Mutating an antibody Fv against RsbW

The target was the serine-protein kinase RsbW from Alphaproteobacteria: MEDTRLDIAATAENLKEIRQFVRNYIDKCGGLDQYKDELVLAIDEACQNVVRHAYKDIKGEIALKLSFKNNEFIVTVEDDGTPAIPEKIKPRNLDDVKPGGLGTFFINQIMDSVSFQLSSPHWTNCLIMKKKIK

The starting Fv, with heavy (HC) and light (LC) chains each numbered sequentially: VH: EVKLVESGGGLVKLGGSLKLSCAASGFTFSQSRFSWVRQTPEKRLELVAAIYTSGSSTYYPDTVKGLFTISRDNAKNTLYLQMSRLKSEDTALYYCTRDSSSESTTYLGFYWGQGTSVTVSS VL: DIVLTQSTSSLSASLGDRVTITCRASQDIYNRLSWYQQRPDGTVKLLIYYASNLQSGVPSRFSGSGSGTDYSLTITNLEQEDIATYFCQQKLSFARFTFGGGTKLEIK

In silico complex, binder last:
């Protein structure tokens, strides 16, 4: 399945458009119906975390990338907001940084792999979520 | 070929207004982020306004907030900077800059125009 | 805002020399540092992105290094066209990027 990308303003009003974008992609992949609602929930929670951390004195964007290859669904959520500050977060590595509270709980229940990075030439924060589909 | 061409600079009186334009070509304008960067007479480079792909996400430093307005017209591939109540410290060379939001590009920094000069006189 | 300090504002060197220009950030910028060349006519071009990656079309005599808060640009085999002012830029966030004060390179 071809990868797809959405860049959209990080606002609560746009979360509906993000959910629809994700549903459309999942429908095009085929064979994901039993996973659809939980995948949409995980992605919606990740995007809500970006909206809550919204660019303190700016209105920034979310870059969402979806991939389905080799029965693995991969989601990348990037934002240009305030970077995670290492001294406030004591991770074993950068992928241990938590984006939020209850939302992070649901993401970790749904996804097989969740990592967070301060790694991208164009963006500041990068969350990568993966799920194997059987 | 990426091109950014600024225009609209000139001599303006203290307290006056001026609108800068940046005509863009050679890339997908609607998928780019833009900014205005000025170079002061002391040769310092300063961000004065930034605008994201959507056009509704903008940023201004406190020094120009409420005085400058960045905007974009995706149909005309043009970026604008409206400047109001100009002060002597706004005298500078104003550059239009472009940043891609995609990792797939082979140019991973800002493209710059040639700049347009603004001189604020009393 | 993140302050970038280029401690040397002006540098003089001979053709064929190797020079190193430094840039220190007030906090970790996670290699989100670029180097730009501003020619005397005002033209600005990207040389190095993500601290050490050479932009396509830039001569291999330019290189970048560093991490955390300390970064450098090195130019070997200086040529006449390298007369320019060199700026570092941090872009930890697109909308809050900052520049160093610049280092003017003169030949002879």
């Amino acid at each position: 399945m071809e990868d797809t990308r959405l860049d959209i303003a990080a606002t609560a009003e746009n979360l509906k458009e993000i959910r629809q974008f994700v549903r459309n992609y999942i429908d095009k992949c085929g064979g994901l119906d039993q996973y659809k609602d939980e995948l949409v929930l995980a992605i919606d929670e990740a995007c809500q975390n970006v909206v809550r951390h919204a660019y303190k004195d700016i209105k920034g964007e979310i870059a969402l990338k979806l991939s389905f290859k080799n029965n693995e669904f991969i989601v990348t959520v990037e934002d240009d907001g305030t970077p995670a500050i290492p001294e406030k977060i004591k991770p074993r590595n950068l992928d241990d940084v938590k984006p939020g509270g209850l939302g992070t709980f649901f993401i970790n229940q749904i996804m097989d792999s969740v990592s967070f990075q301060l790694s991208s030439p164009h963006w500041t924060n990068c969350l990568i979520m993966k799920k194997k589909i059987k | 070929e990426v091109k950014l061409v600024e225009s609209g600079g000139g001599l303006v009186k203290l307290g006056g207004s001026l609108k800068l334009s940046c005509a863009a070509s050679g890339f997908t304008f609607s998928q780019s982020r833009f900014s205005w960067v000025r170079q002061t007479p002391e040769k310092r480079l300063e961000l004065v306004a930034a605008i994201y792909t959507s056009g509704s996400s903008t940023y201004y430093p406190d020094t120009v907030k409420g005085l400058f307005t960045i905007s974009r017209d995706n149909a005309k591939n043009t970026l604008y900077l409206q400047m109001s109540r100009l002060k002597s410290e706004d005298t500078a060379l104003y550059y239009c800059t472009r940043d891609s939001s995609s990792e797939s590009t082979t140019y991973l920094g800002f493209y710059w125009g040639q700049g347009t000069s603004v001189t604020v006189s009393s | 805002d993140i302050v970038l300090t280029q401690s040397t504002s002006s540098l003089s060197a001979s053709l064929g020399d190797r020079v190193t220009i430094t840039c220190r950030a007030s906090q970790d910028i996670y290699n989100r540092l670029s180097w730009y060349q501003q020619r005397p006519d005002g033209t600005v071009k990207l040389l190095i992105y993500y601290a050490s990656n050479l932009q396509s079309g830039v001569p291999s005599r330019f290189s970048g290094s560093g991490s955390g808060t300390d970064y450098s640009l090195t130019i070997t085999n200086l040529e006449q066209e390298d007369i320019a002012t060199y700026f570092c830029q941090q872009k930890l966030s697109f909308a809050r990027f900052t520049f160093g004060g610049g280092t003017k390179l003169e030949i002879k």

All structures and binding effects here were model predictions, and experiments might show otherwise.

The first variant was HC Thr53Lys + LC Arg32Ile. The backbone of HC Thr53 had hydrogen-bonded to target Glu61, and LC Arg32 to the backbone of target Trp123. Swapping in the pair was predicted to leave the Fv a much weaker binder. No reliable pose emerged, so contacts could not explain the loss, and neither mutation could be singled out. The starting Fv remained the reference, the best design so far.

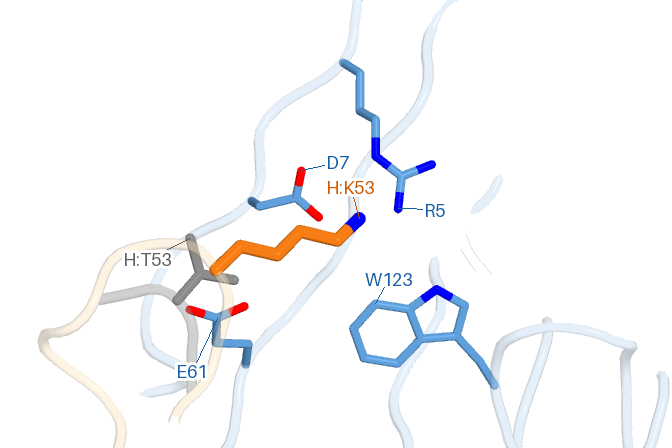
HC Thr53Lys, with the old side chain gray, the new one orange, and target Arg5, Asp7, Glu61 and Trp123 blue. Throughout, dashed lines are the polar contacts of just the one model drawn; the text goes by what most predictions agree on, which may be fewer bonds.

HC Arg33Asn changed a CDR-H1 residue that formed a salt bridge with target Asp80 and a hydrogen bond to the backbone of target His122. When it was introduced, the model showed looser binding and no dependable placement of the Fv. Asparagine was probably too short to reach the arginine's partners.

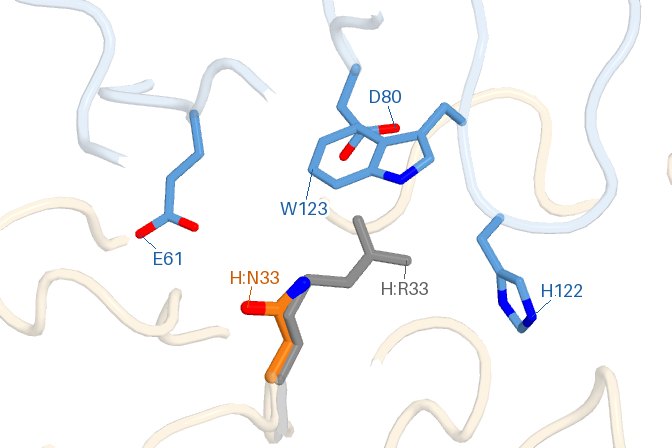
HC Arg33Asn laid onto the reference pose, with target Glu61, Asp80, His122 and Trp123.

HC Leu108Asn replaced a CDR-H3 leucine that lay against target Pro121 and His122. In our computational screen, it was predicted to strengthen binding and became the reference. The asparagine kept only the Pro121 contact, while LC Lys91 gained a hydrogen bond to that proline's backbone. A smaller, polar residue may have let this target loop settle better between the two chains.

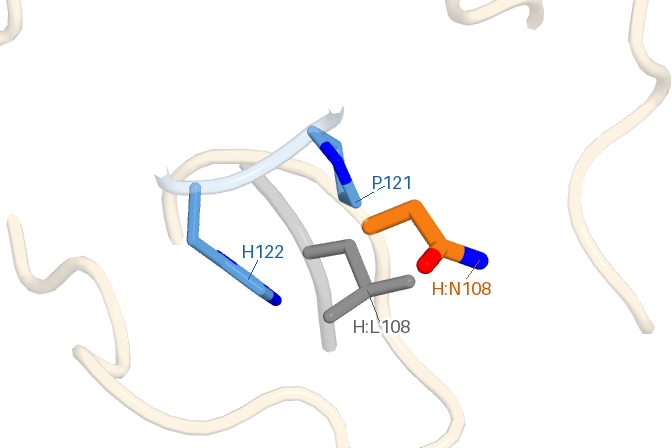
HC Leu108Asn beside target Pro121 and His122.

Next came HC Tyr59Trp + LC Tyr49Phe. The HC tyrosine had rested on target Ile58, and the LC tyrosine, in the framework, only grazed target Pro121. The swap left an about equally good predicted binder and was not kept. Both new rings made the same contacts as the old, suggesting that neither hydroxyl mattered much. Elsewhere, HC Ser102 met target Arg5, and HC Glu103 no longer sat near the like-charged target Glu78, with no evident net benefit.

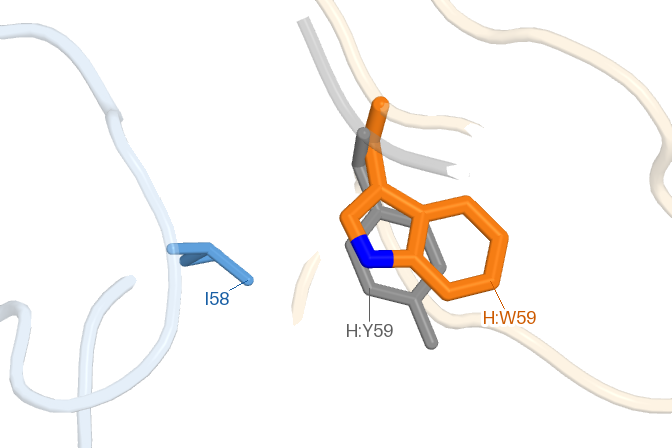
HC Tyr59Trp beside target Ile58.

HC Thr53Gly + HC Thr105Lys altered two threonines. In the current reference, HC Thr53 touched and hydrogen-bonded to target Asp7 while keeping its backbone bond to Glu61, and HC Thr105 just brushed target His122. With both mutations in, modelled binding was looser, and the reference stood. The pose was uncertain. Glycine would have removed the side chain facing Asp7 and made CDR-H2 more flexible, though the lysine could also have been responsible.

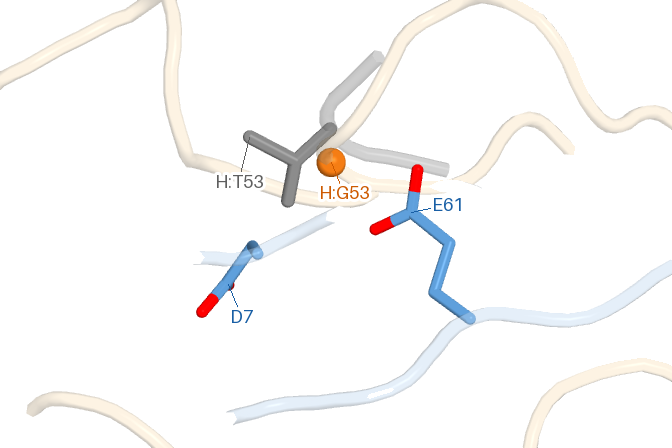
HC Thr53Gly laid onto the reference pose, with target Asp7 and Glu61.

HC Thr53Val + LC Lys91Asn changed the same threonine beside target Asp7, along with the CDR-L3 lysine bonded to the backbone of target Pro121. The screen predicted stronger binding, and both mutations were carried forward. Valine, similar in shape to threonine, still lay against Asp7 and kept the backbone bond to target Glu61, while LC Asn91 made no lasting contact. LC Arg32 exchanged its contact with target Leu118 for hydrogen bonds to the backbone of Ser120 and Trp123. HC Ser57 traded a bond to target Gly60 for one to Glu61, and HC Ser101 lost its bond to target Arg5. The gain may have come from this resettling, but neither mutation could be credited alone.

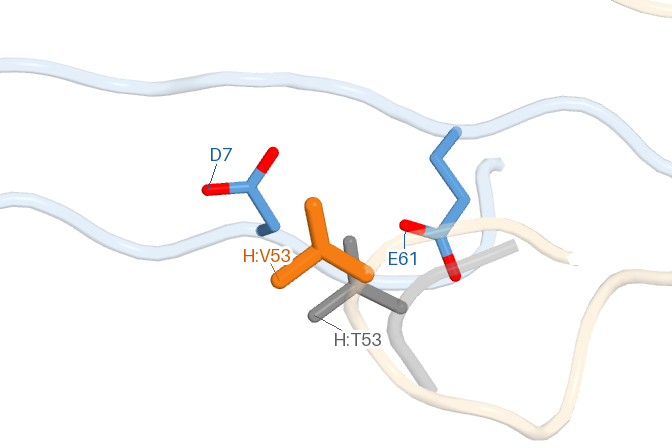
HC Thr53Val with target Asp7 and Glu61.

HC Tyr52His replaced a CDR-H2 ring that covered target Gly60, Glu61 and Asp80 and hydrogen-bonded to Asp80. Swapping in histidine was expected to make the Fv a far weaker binder. The model found no convincing pose. The smaller ring presumably could not cover the same surface and still reach Asp80.

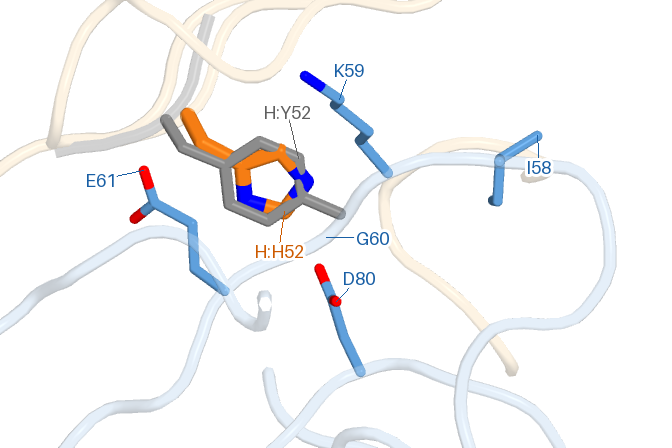
HC Tyr52His among target Ile58, Lys59, Gly60, Glu61 and Asp80.

HC Arg33Lys + HC Tyr52Arg changed that tyrosine together with the arginine, which shared target Asp80 with it and also contacted target His122 and Trp123. Introducing the pair gave far looser computed binding. The Fv adopted a different pose, in which both new residues formed salt bridges with target Glu61, and HC Arg52 also paired with target Asp7 and leaned on Trp123. The new charge pairs apparently could not replace the original fit around Asp80 and His122.

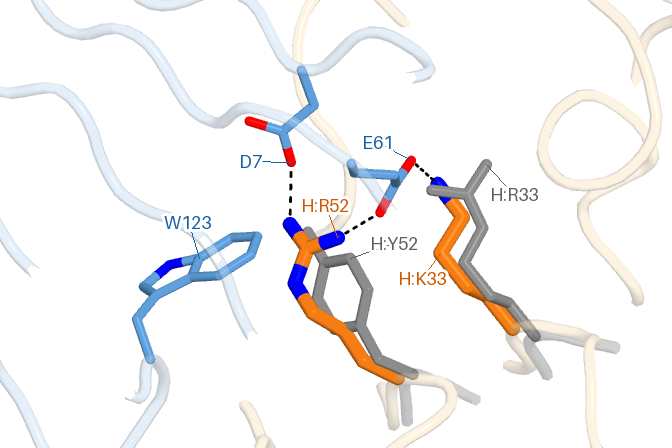
HC Arg33Lys + HC Tyr52Arg with target Asp7, Glu61 and Trp123, the reference laid onto the variant's pose.

LC Arg96Thr shortened a CDR-L3 residue that lay against target Ile58 and, in the starting Fv, had formed a salt bridge with target Asp57. In the screen, it was predicted to weaken binding greatly. No trustworthy pose was available, but a short, neutral side chain probably lacked both the reach and the charge suited to this loop.

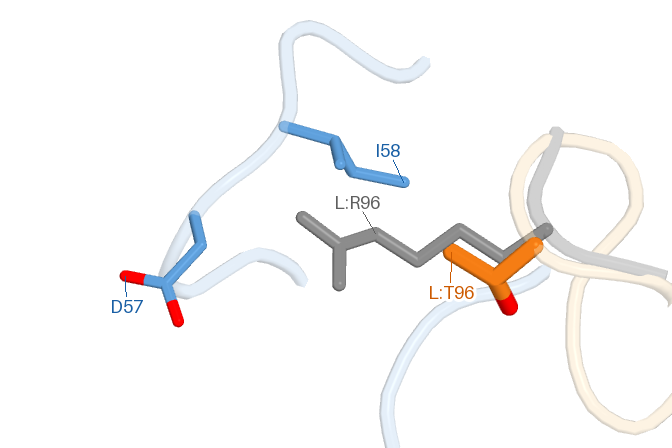
LC Arg96Thr laid onto the reference pose, with target Asp57 and Ile58.

LC Tyr30Leu + LC Arg32Ile lay in CDR-L1, where the tyrosine touched target Pro83 and Glu87, and the arginine bonded to the backbone of target Ser120 and Trp123. The swap left a weaker predicted binder and was dropped. LC Leu30 sat against target Pro83 and Pro86, but LC Ile32 scarcely reached target Ser119. New contacts from HC Gln31 to target Arg5 and HC Ser101 to target His122 did not compensate. Isoleucine's side chain cannot donate hydrogen bonds, a likely cause, although the leucine's share was unknown.

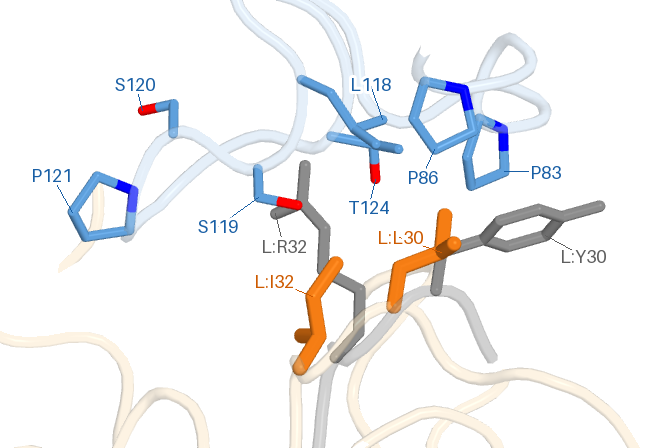
LC Tyr30Leu + LC Arg32Ile with target Pro83, Pro86, Leu118, Ser119 and Ser120.

LC Asn53Lys changed a CDR-L2 residue that had no persistent contact with the target. With lysine introduced, predicted binding held about steady, and the reference was retained. The lysine found no stable partner either, so the position probably lay outside the working interface.

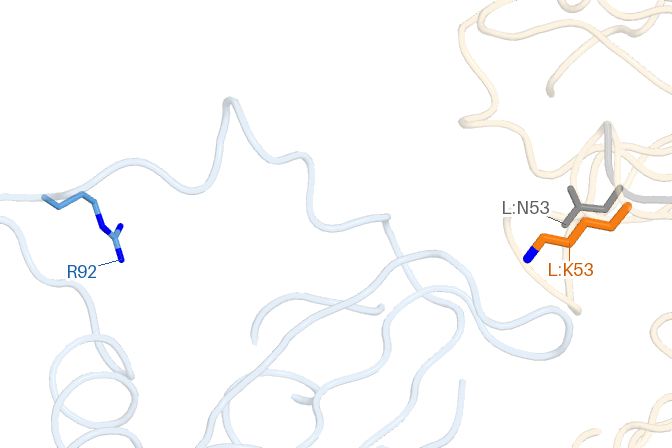
LC Asn53Lys with target Arg92.

LC Arg32Glu reversed the charge of the residue bonded to the backbone of target Ser120 and Trp123. Our screen predicted that it would weaken binding sharply. The Fv could not be placed with confidence. Backbone carbonyl oxygens need a hydrogen-bond donor, and glutamate would likely have repelled them instead.

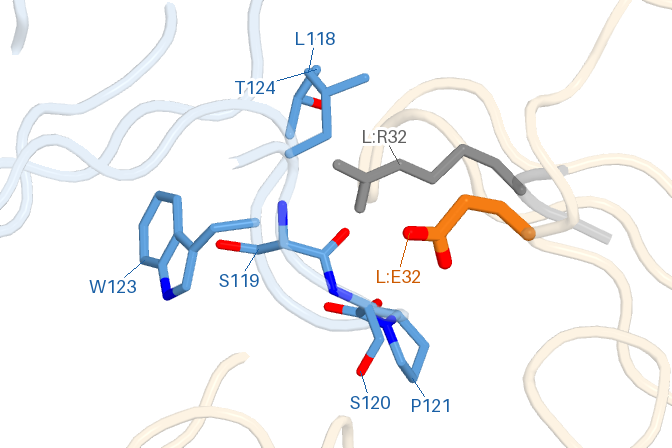
LC Arg32Glu with target Leu118, Ser119, Ser120, Pro121, Trp123 and Thr124.

LC Arg32Lys + LC Ser93Gln changed the same arginine and a CDR-L3 serine that hydrogen-bonded to both the backbone and side chain of target Asp80. Swapping them in made the Fv a stronger predicted binder, and this variant became the reference. Lysine preserved the bonds to target Ser120 and Trp123, while glutamine lay along target Asp80 and Gly81 and bonded to the backbone of both. HC Ser57 and HC Ser101 regained their bonds to target Gly60 and Arg5, respectively, and LC Tyr30 met target Leu118, though HC Arg33 lost its salt bridge with Asp80. Keeping a positive donor while extending the reach of CDR-L3 plausibly helped, but the two mutations were not tested apart.

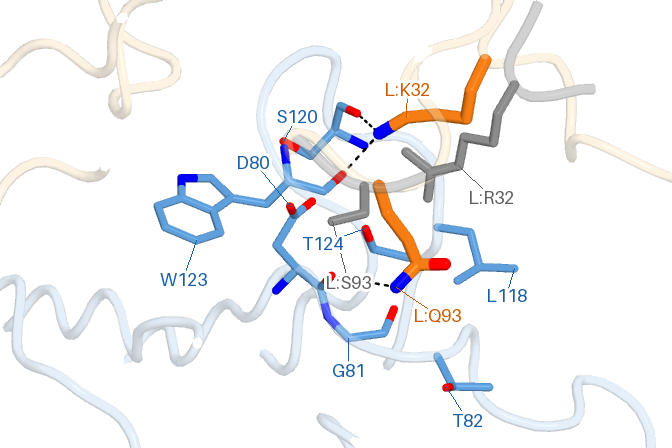
LC Arg32Lys + LC Ser93Gln with target Asp80, Gly81, Ser120 and Trp123.

HC Ser57Ala removed the hydroxyl from a CDR-H2 residue that bonded to the backbone of target Lys59 and Gly60 and touched Gly60 and Glu61. Once alanine was introduced, modelled binding was looser, and the mutation was not kept. Alanine still rested against Lys59 and Gly60 but made no hydrogen bonds, suggesting that contact alone was not enough here.

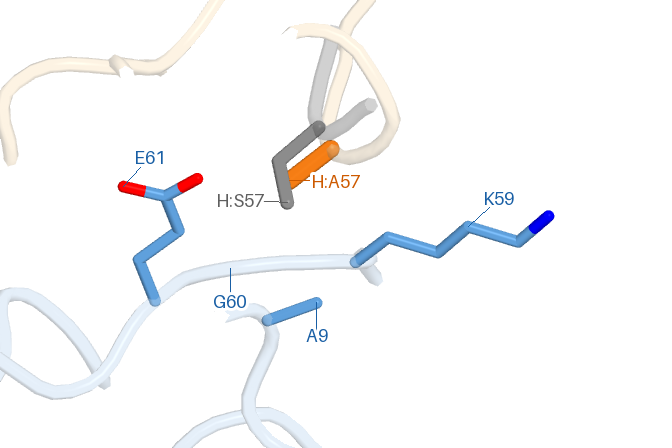
HC Ser57Ala with target Ala9, Lys59, Gly60 and Glu61.

The best design overall carried HC Thr53Val + HC Leu108Asn + LC Arg32Lys + LC Lys91Asn + LC Ser93Gln. It was predicted to bind far better than the starting Fv, with moderate confidence in the modelled interface.

Its sequence was: VH: EVKLVESGGGLVKLGGSLKLSCAASGFTFSQSRFSWVRQTPEKRLELVAAIYVSGSSTYYPDTVKGLFTISRDNAKNTLYLQMSRLKSEDTALYYCTRDSSSESTTYNGFYWGQGTSVTVSS VL: DIVLTQSTSSLSASLGDRVTITCRASQDIYNKLSWYQQRPDGTVKLLIYYASNLQSGVPSRFSGSGSGTDYSLTITNLEQEDIATYFCQQNLQFARFTFGGGTKLEIK

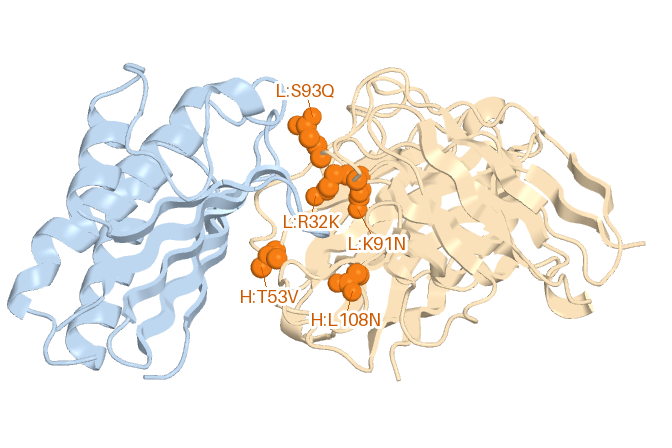
The whole final complex, with the target pale blue, the Fv pale orange and the side chains that differ from the start as orange spheres.

Taken together, the predictions favored a binder that offered hydrogen bonds to the exposed backbone of RsbW's loops. That meant a long, positive donor at LC 32 for target Ser120 and Trp123, a hydroxyl at HC 57 for target Lys59 and Gly60, and, alongside LC Lys32, glutamine at LC 93 for target Asp80 and Gly81. They also favored keeping HC Tyr52 over target Gly60, Glu61 and Asp80, HC Arg33 at target His122 and Trp123, and LC Arg96 by target Asp57 and Ile58. Asparagine was preferred to leucine at HC 108 against target Pro121, and a compact, branched side chain appeared to suit HC 53 beside target Asp7. Either tyrosine or tryptophan served at HC 59, and LC 53 tolerated lysine. The predictions argued against shortening HC Arg33, HC Tyr52 or LC Arg96, removing the HC Ser57 hydroxyl, placing an acidic or probably a nonpolar residue at LC 32, and trading the fit around target Asp80 for new salt bridges elsewhere.